# Editing a nanobody against an archaeal DUF4332 protein

The target, a DUF4332 domain-containing protein from a Candidatus Bathyarchaeota archaeon: MEEEKPEVAAPKTFIELTKVKGIGPKWSERLRNAGVNSADELAKCNSKELAEKLGVSEKIVSRWIRNANEIVANK

The starting design, a 117-residue nanobody: QVQLQESGGGLVQAGGSLRLSCAASGSTLGSHSVGWYRQAPGKQRELVAVIIEGDTSYADSVKGRFTISRDNAKNTVYLQMDSLRPEDTAVYYCNADGTGPEGGYYWGQGTQVTVSS

Backbone model:
């Protein structure tokens, strides 16, 4: 059995939250605690539900979702 | 590596206005979520307003009275505070969260706002 370098798992569908413009260590931790673990997941979130969980406006969450979609779309 | 410096605090009568500034050095704020938080004596720090690019969010207690904005050329974020009330009395902190040159989560030192009745 050959050992190979581990490939980045499913690079098409897993992009770290901190690659999303406007999301650094604080907001990525808050998002993970709310059950959102990647930019791919964030891109598919319901903005109203997530805003309620995070205690911010839907406009801010929609901005994050838009930024996440831009990154996902380039993959 | 990012340094944030607040200014513009002070004493003002109820109904008055102040504009707070949060100037950044060391890196640009273009990719950061920039927020204003406040902490009154004996209370926990609370989010007042946040801006990401051109989109904003406000705490319910300040909607319609406070406006957050940014000037990318000056690398500065502002909080315009109008119709101030005694309950707005607090230390106001600027915060940046983003992926800048070393990544990070940064706070300023705070500026006192006191609203007299």
């Amino acid at each position: 059995m050959e050992e190979e370098k581990p490939e980045v798992a499913a690079p098409k569908t897993f992009i770290e939250l901190t690659k999303v413009k406007g999301i650094g260590p604080k907001w990525s931790e808050r998002l993970r605690n709310a059950g959102v673990n990647s930019a791919d997941e964030l891109a598919k979130c319901n903005s109203k539900e997530l805003a309620e969980k995070l205690g911010v406006s839907e406009k801010i969450v929609s901005r994050w979702i838009r930024n996440a979609n831009e990154i996902v779309a380039n993959k | 590596q990012v340094q944030l410096q607040e200014s513009g605090g002070g004493l003002v009568q109820a109904g008055g206005s102040l504009r707070l500034s949060c100037a950044a050095s060391g890196s640009t704020l273009g990719s950061h979520s920039v927020g204003w938080y406040r902490q009154a004596p004996g209370k926990q720090r609370e989010l007042v307003a946040v801006i990401i690019e051109g989109d904003t969010s406000y705490a319910d207690s300040v909607k319609g009275r406070f406006t957050i904005s940014r000037d990318n050329a000056k690398n500065t974020v502002y909080l315009q505070m109008d119709s101030l009330r005694p309950e707005d009395t607090a230390v106001y902190y600027c915060n940046a969260d983003g992926t800048g040159p070393e990544g990070g989560y940064y706070w300023g030192q705070g500026t006192q706002v006191t609203v007299s009745s």

The site has two parts. Target T18 to W27 forms a glycine-rich loop and its flanking helix ends, faced mainly by the binder's CDR1 and CDR3. Target G55 to W64 runs from another loop into a helix, faced by CDR2.

All structures and binding outcomes here are computed, not measured. Numbering is sequential along each chain, and residues belong to the binder unless marked as the target's. Each variant is built on and compared with the reference, the best design so far.

## Y105E

Y105, in CDR3, rests against target K26. Introducing Y105E is predicted to raise binding greatly, and the variant becomes the reference.

E105 packs against target P25 and K26, and framework Y37 now also packs on that lysine, while D55 loses its salt bridge to target R66. A negative charge probably suits the lysine's surroundings, although no salt bridge to it appears.

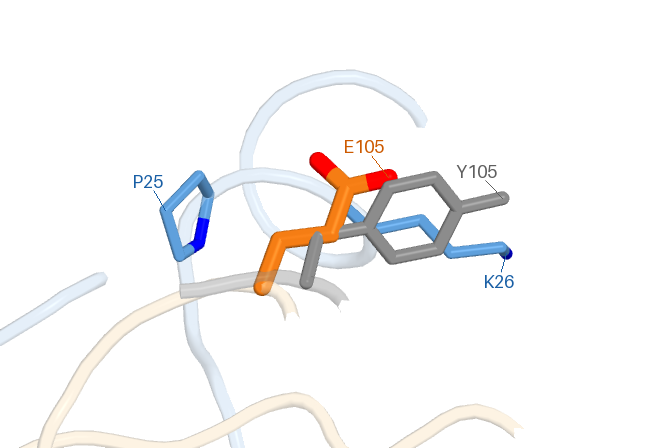
Y105E beside target P25 and K26, with the old side chain gray, the new one orange and target residues blue. These views use one predicted model apiece and draw its polar contacts as dashes; the text follows the consensus of the predictions, so the two can differ.

## D55E + E105D

D55, in CDR2, touches target K59 and forms a salt bridge with target R63, while E105 contacts target P25 and K26. Predicted affinity is similar, so the reference stays.

E55 lies against target K59 and I60 without the salt bridge, and D105 keeps both contacts. Acid length may matter little at these positions, though opposing effects could cancel.

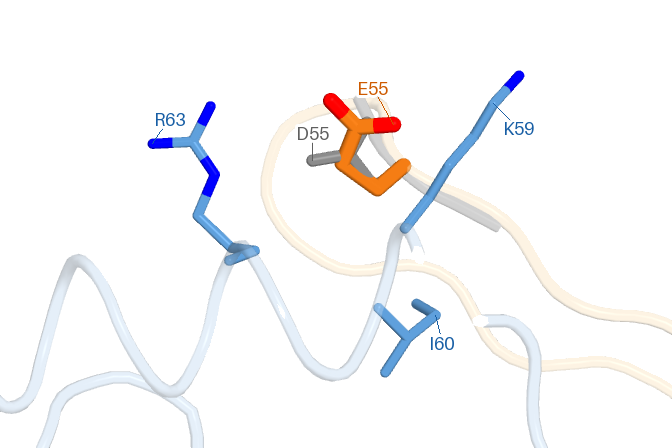
D55E with target K59, I60 and R63.

## G98L + T99S

In CDR3, G98 grazes target I23 to P25, while T99 hydrogen-bonds to the target T18 backbone and packs on target K19. The change seems to help predicted binding, and both edits carry forward.

L98 and S99 touch the target only lightly. However, G100 gains a backbone hydrogen bond with target T18, and S33 switches its hydrogen bond from target G22 to target W27. S31 loses its backbone bond to target G22. The loop may settle more favorably, but neither edit can be credited alone.

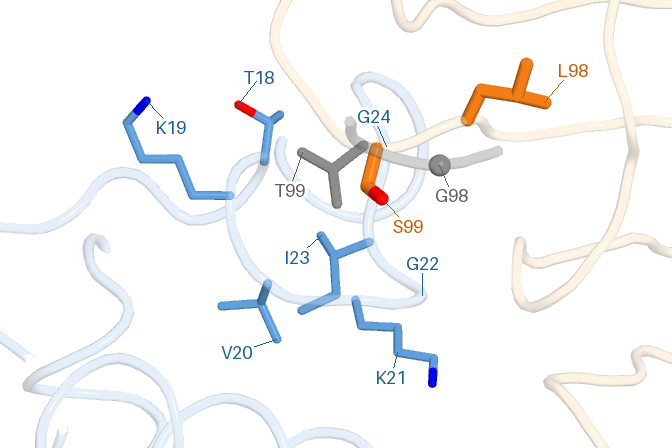
G98L + T99S along target T18 to G24.

## N95W + D97M

N95 packs against target K26. D97, also in CDR3, hydrogen-bonds to the backbone of target G24, K26 and W27. Bearing these substitutions, the binder is predicted to bind far less strongly, and the variant is dropped.

No reliable pose emerges. Aspartate can accept hydrogen bonds from the exposed amides at the start of a helix, a job methionine does poorly. The bulky tryptophan may also crowd the interface.

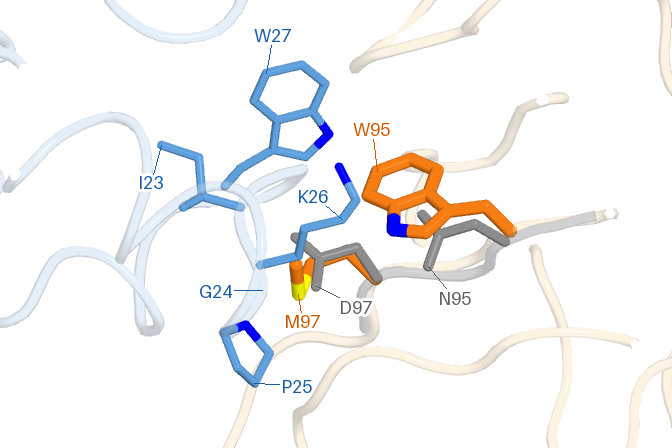
N95W + D97M overlaid on the reference pose, with target I23 to W27.

## S31G + G104A

S31, in CDR1, lies against target K21, and G104, in CDR3, brushes target P25. Introducing the pair leaves predicted binding about the same, and the reference stands.

G31 makes only slight contact with target K21 and G22, A104 still just brushes the proline, and S99 picks up packing on target I23. Both edited positions seem to tolerate small residues.

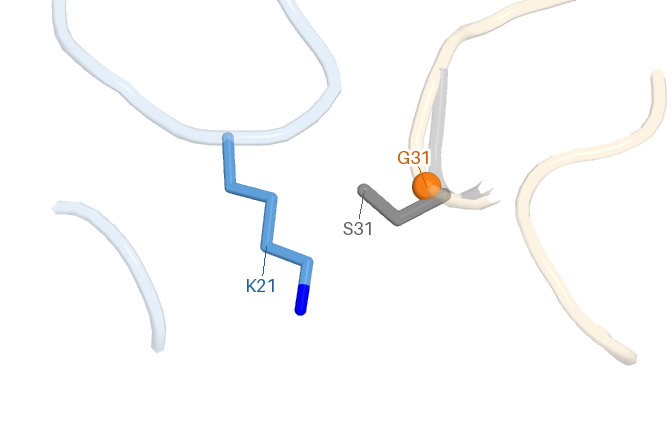
S31G next to target K21.

## S31A + S33R

S31 contacts target K21, and its CDR1 neighbor S33 hydrogen-bonds to target W27. Predicted affinity is far lower, and the edits are discarded.

The complex cannot be modelled with confidence. Since glycine is tolerated at 31 in the previous variant, suspicion falls on R33, which puts a long, positive side chain in place of a small one near an already basic surface.

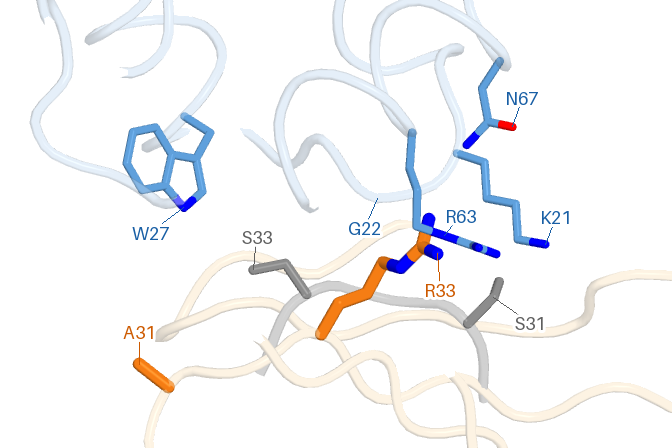
S31A + S33R with target K21, G22, W27, R63 and N67.

## E105Y

E105 packs on target K26, and this edit restores the starting tyrosine. The change seems to hurt predicted binding badly, so glutamate stays.

Y105 both packs on and hydrogen-bonds to the lysine, while N95 loses its contact there. The result mirrors Y105E and suggests that charge is worth more here than a neutral hydrogen bond.

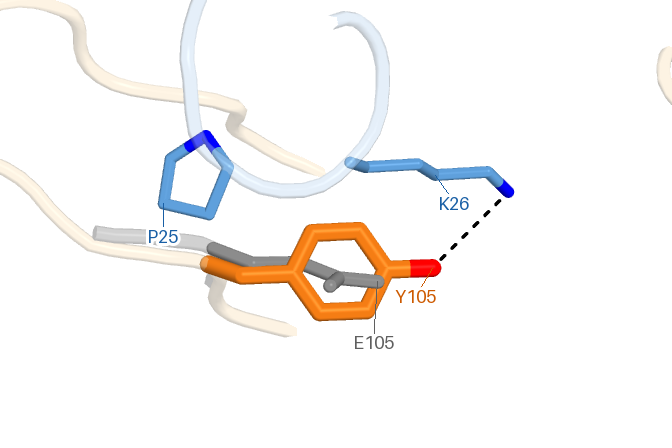
E105Y beside target P25 and K26.

## S57E

The binder's S57, in CDR2, packs against target V56 and S57 and hydrogen-bonds to the latter's backbone. With glutamate here, the binder is expected to bind much less strongly, and the edit is rejected.

E57 keeps those contacts and adds a hydrogen bond to target S57, but T56 loses its backbone bond to that same residue. The longer side chain may disturb the close fit of the two loops.

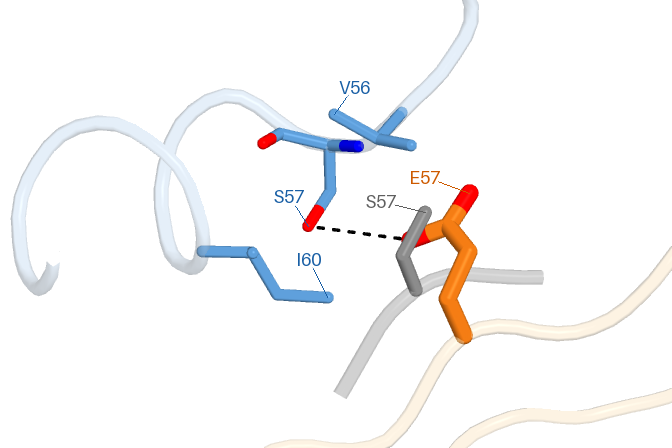
Binder S57E with target V56, S57 and I60.

## D55E + D97L

D55 pairs with target R63, and D97 bonds to the backbone of target G24, K26 and W27. Introducing both edits is predicted to lower binding sharply, and neither is kept.

The model finds no dependable pose. D55E is tolerated alongside E105D, so D97L is the likelier cause. Leucine is near aspartate in size but cannot accept its hydrogen bonds.

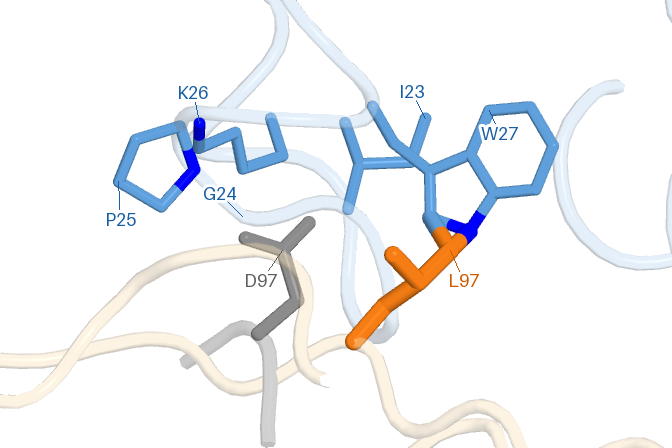
D97L against target I23 to W27.

## L98G + E105Y

L98 skims target G24 and P25, while E105 contacts target K26. Both return to their starting residues. Computed affinity is far lower, and the reference holds.

Y105 packs on target P25 and K26, and G98 makes little contact. S31 and S33 regain their bonds to target G22, while S33 lets go of target W27. E105Y alone causes a large predicted loss, so this says little about position 98.

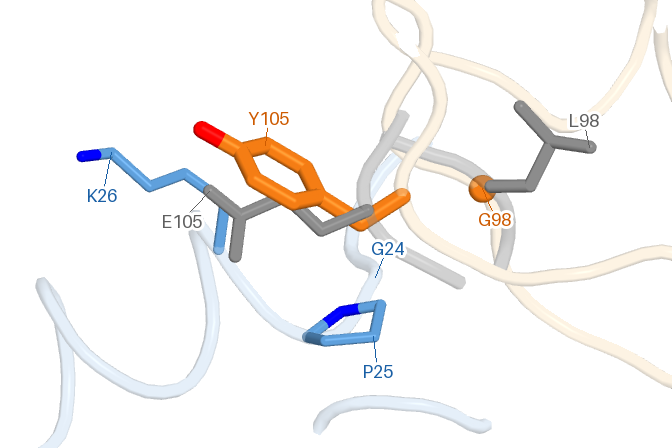
L98G + E105Y with target G24, P25 and K26.

## S31D + G104F

S31 sits against target K21, and G104 has only glancing contact with target P25. The change seems to hurt predicted binding and is not carried forward.

D31 forms a salt bridge with target K21, but F104 finds no substantial packing and Y37 loses its hydrogen bond to target K26. Disruption around K26 may outweigh the new charge pair, though the two edits cannot be separated.

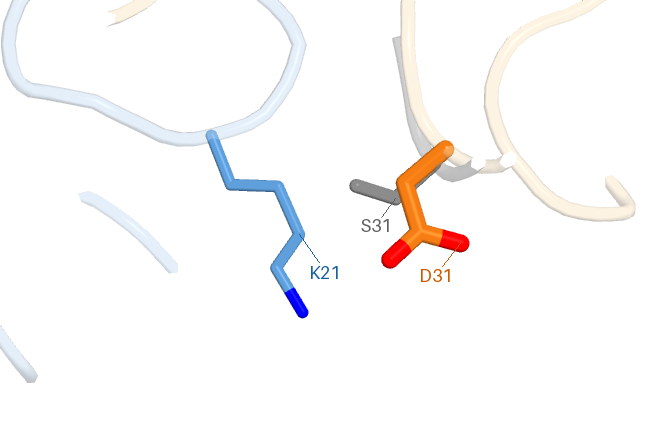
S31D next to target K21.

## S99I

S99 lies lightly along target T18 and V20 to G24. Bearing isoleucine here, the binder is predicted to bind far less strongly, so serine stays.

I99 packs on target I23 and G24, but G100 loses its backbone bond with target T18. Y37 and N95 stop packing on target K26, although N95 gains a hydrogen bond to it. The larger, branched side chain probably displaces CDR3 from a close fit.

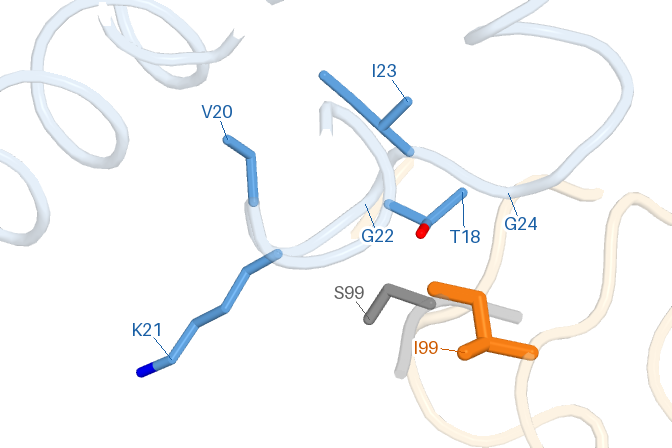
S99I with target T18 and V20 to G24.

## E53S + G103A

E53, in CDR2, forms salt bridges with target K21 and R63. G103, in CDR3, has no consistent target contact. Introducing the pair raises predicted binding, and this variant becomes the reference.

S53 gives up both salt bridges but still packs on target R63. A103 now meets target P25, and S99 packs on target I23. Exposed salt bridges can contribute little, whereas alanine may add a snug nonpolar contact and stiffen the loop. Either edit could account for the gain.

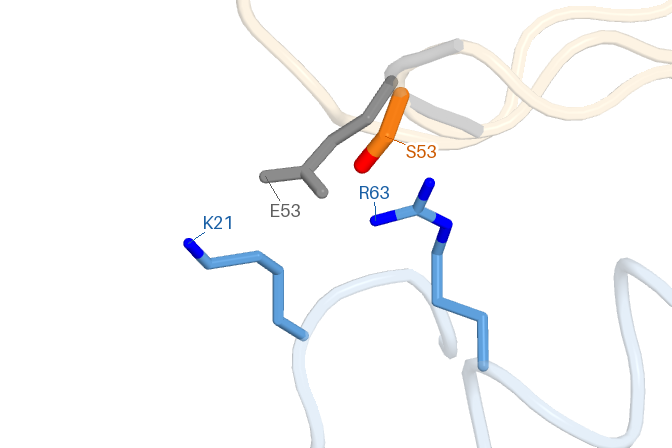
E53S with target K21 and R63.

## D55Y + S99N

D55 touches target K59 and pairs with target R63, while S99 packs on target I23. Modelled affinity is lower, and the reference is retained.

Y55 replaces the salt bridge with a hydrogen bond and packing. N99 bonds to the backbone of target T18, V20 and I23, but G100 loses its own bond to target T18, as with isoleucine at 99. The new bonds may not repay a shifted loop or the lost charge.

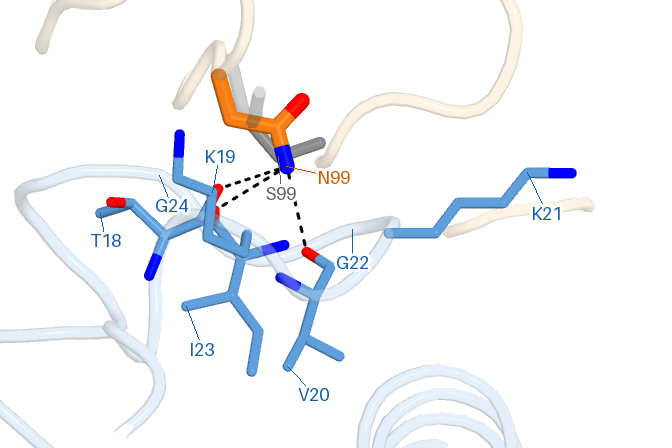
S99N along target T18 to G24.

## L98V

L98 only grazes target I23, G24 and P25. The change seems to hurt predicted binding, so leucine stays.

V98 grazes the same residues, while L47 and I52 gain packing on target W27 and R63, respectively. The contacts do not explain the loss. Valine's branching near the backbone might alter the shape of CDR3.

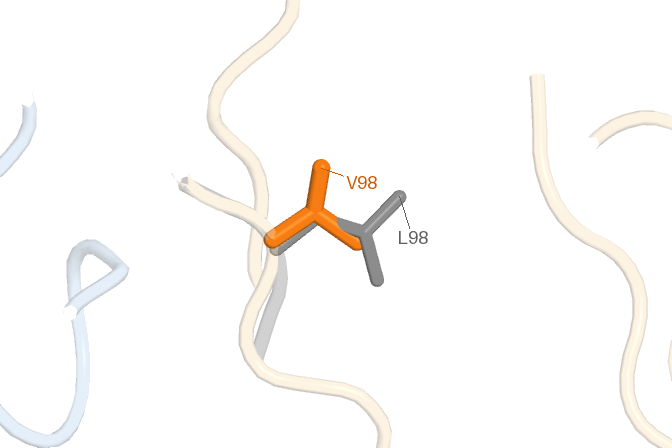
L98V, with no target residue close enough to be drawn.

## G54T + S57G

G54, in CDR2, scarcely reaches target R63. The binder's S57 packs on target V56 and S57 and bonds to the latter's backbone. With these substitutions, the binder is expected to bind less strongly, and they are set aside.

T54 adds no real contact, G57 loses the serine's packing and hydrogen bond, and T56 again loses its bond to target S57. Removing the serine probably loosens this edge, though threonine could also strain the CDR2 turn.

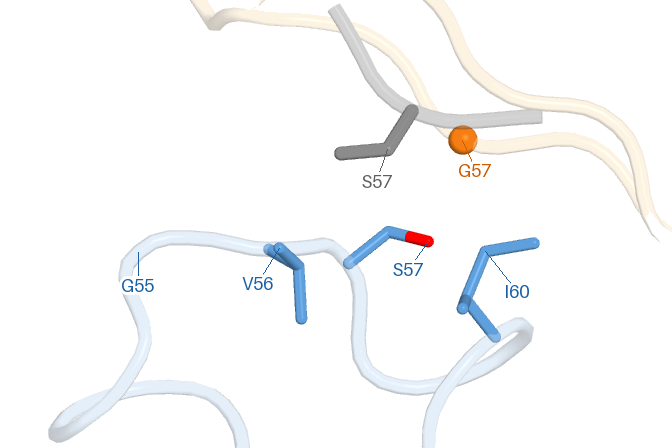
Binder S57G with target G55, V56, S57 and I60.

## D55L + S99K

D55 holds its salt bridge with target R63, and S99 rests on target I23. Introducing the pair is predicted to lower binding greatly, and the reference is unchanged.

The predicted placement is too uncertain to read contacts from. Leucine removes a complementary charge, while lysine brings length and positive charge to an apparently tight spot. Either could be responsible.

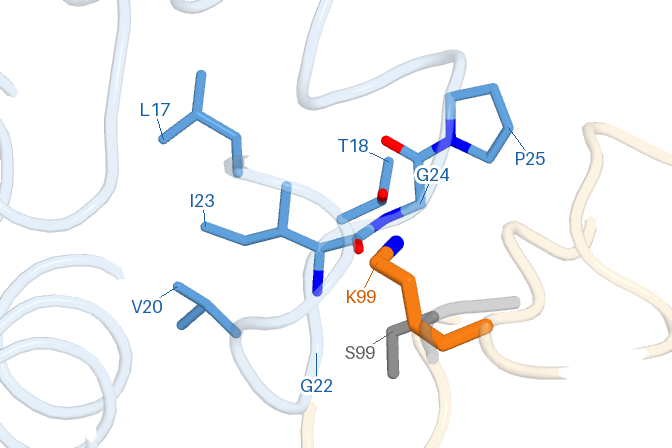
S99K overlaid on the reference pose, with target L17, T18, V20 and G22 to P25.

## The resulting design

The best design carries E53S + G98L + T99S + G103A + Y105E: QVQLQESGGGLVQAGGSLRLSCAASGSTLGSHSVGWYRQAPGKQRELVAVIISGDTSYADSVKGRFTISRDNAKNTVYLQMDSLRPEDTAVYYCNADLSGPEAGEYWGQGTQVTVSS

It is predicted to bind far better than the starting design, with a confidently modelled interface.

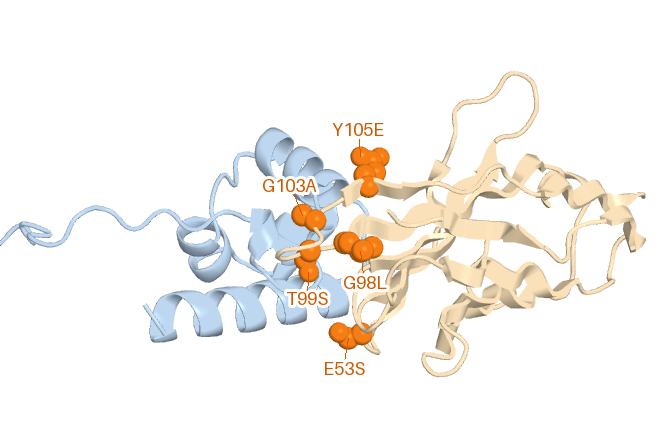
The whole final complex, with the target pale blue, the binder pale orange and side chains that differ from the start as orange spheres.

## What the target wants

The predictions favor a binder centered on target G24 to W27. D97 accepts backbone hydrogen bonds there, and both variants that make it hydrophobic lose a reliable pose, though each has a second edit. Y37, N95, E105 and W107 surround target K26. An acid at 105 is the best-supported preference, with glutamate far ahead of tyrosine.

Along the target's glycine-rich loop, the predictions favor a small residue at 99, which lets G100 bond to target T18. Leucine is preferred to valine at 98, for reasons the contacts leave open. Serine at 33 bonds to target W27, and alanine at 103 fits against target P25.

On the CDR2 side, I52 supplies hydrophobic packing on target I60 and W64. The favored designs keep an acid at 55, near target K59 and R63, and serine at 57, where T56 can hold its bond to target S57. The salt bridges from 53 appear dispensable.

The predictions argue against tyrosine at 105, glutamate at 57 and bulk at 99. Less directly, they disfavor hydrophobic residues at 97 and long basic side chains facing this positively charged site. An added hydrogen bond or salt bridge is no assurance of better predicted binding, especially when a neighboring contact is lost.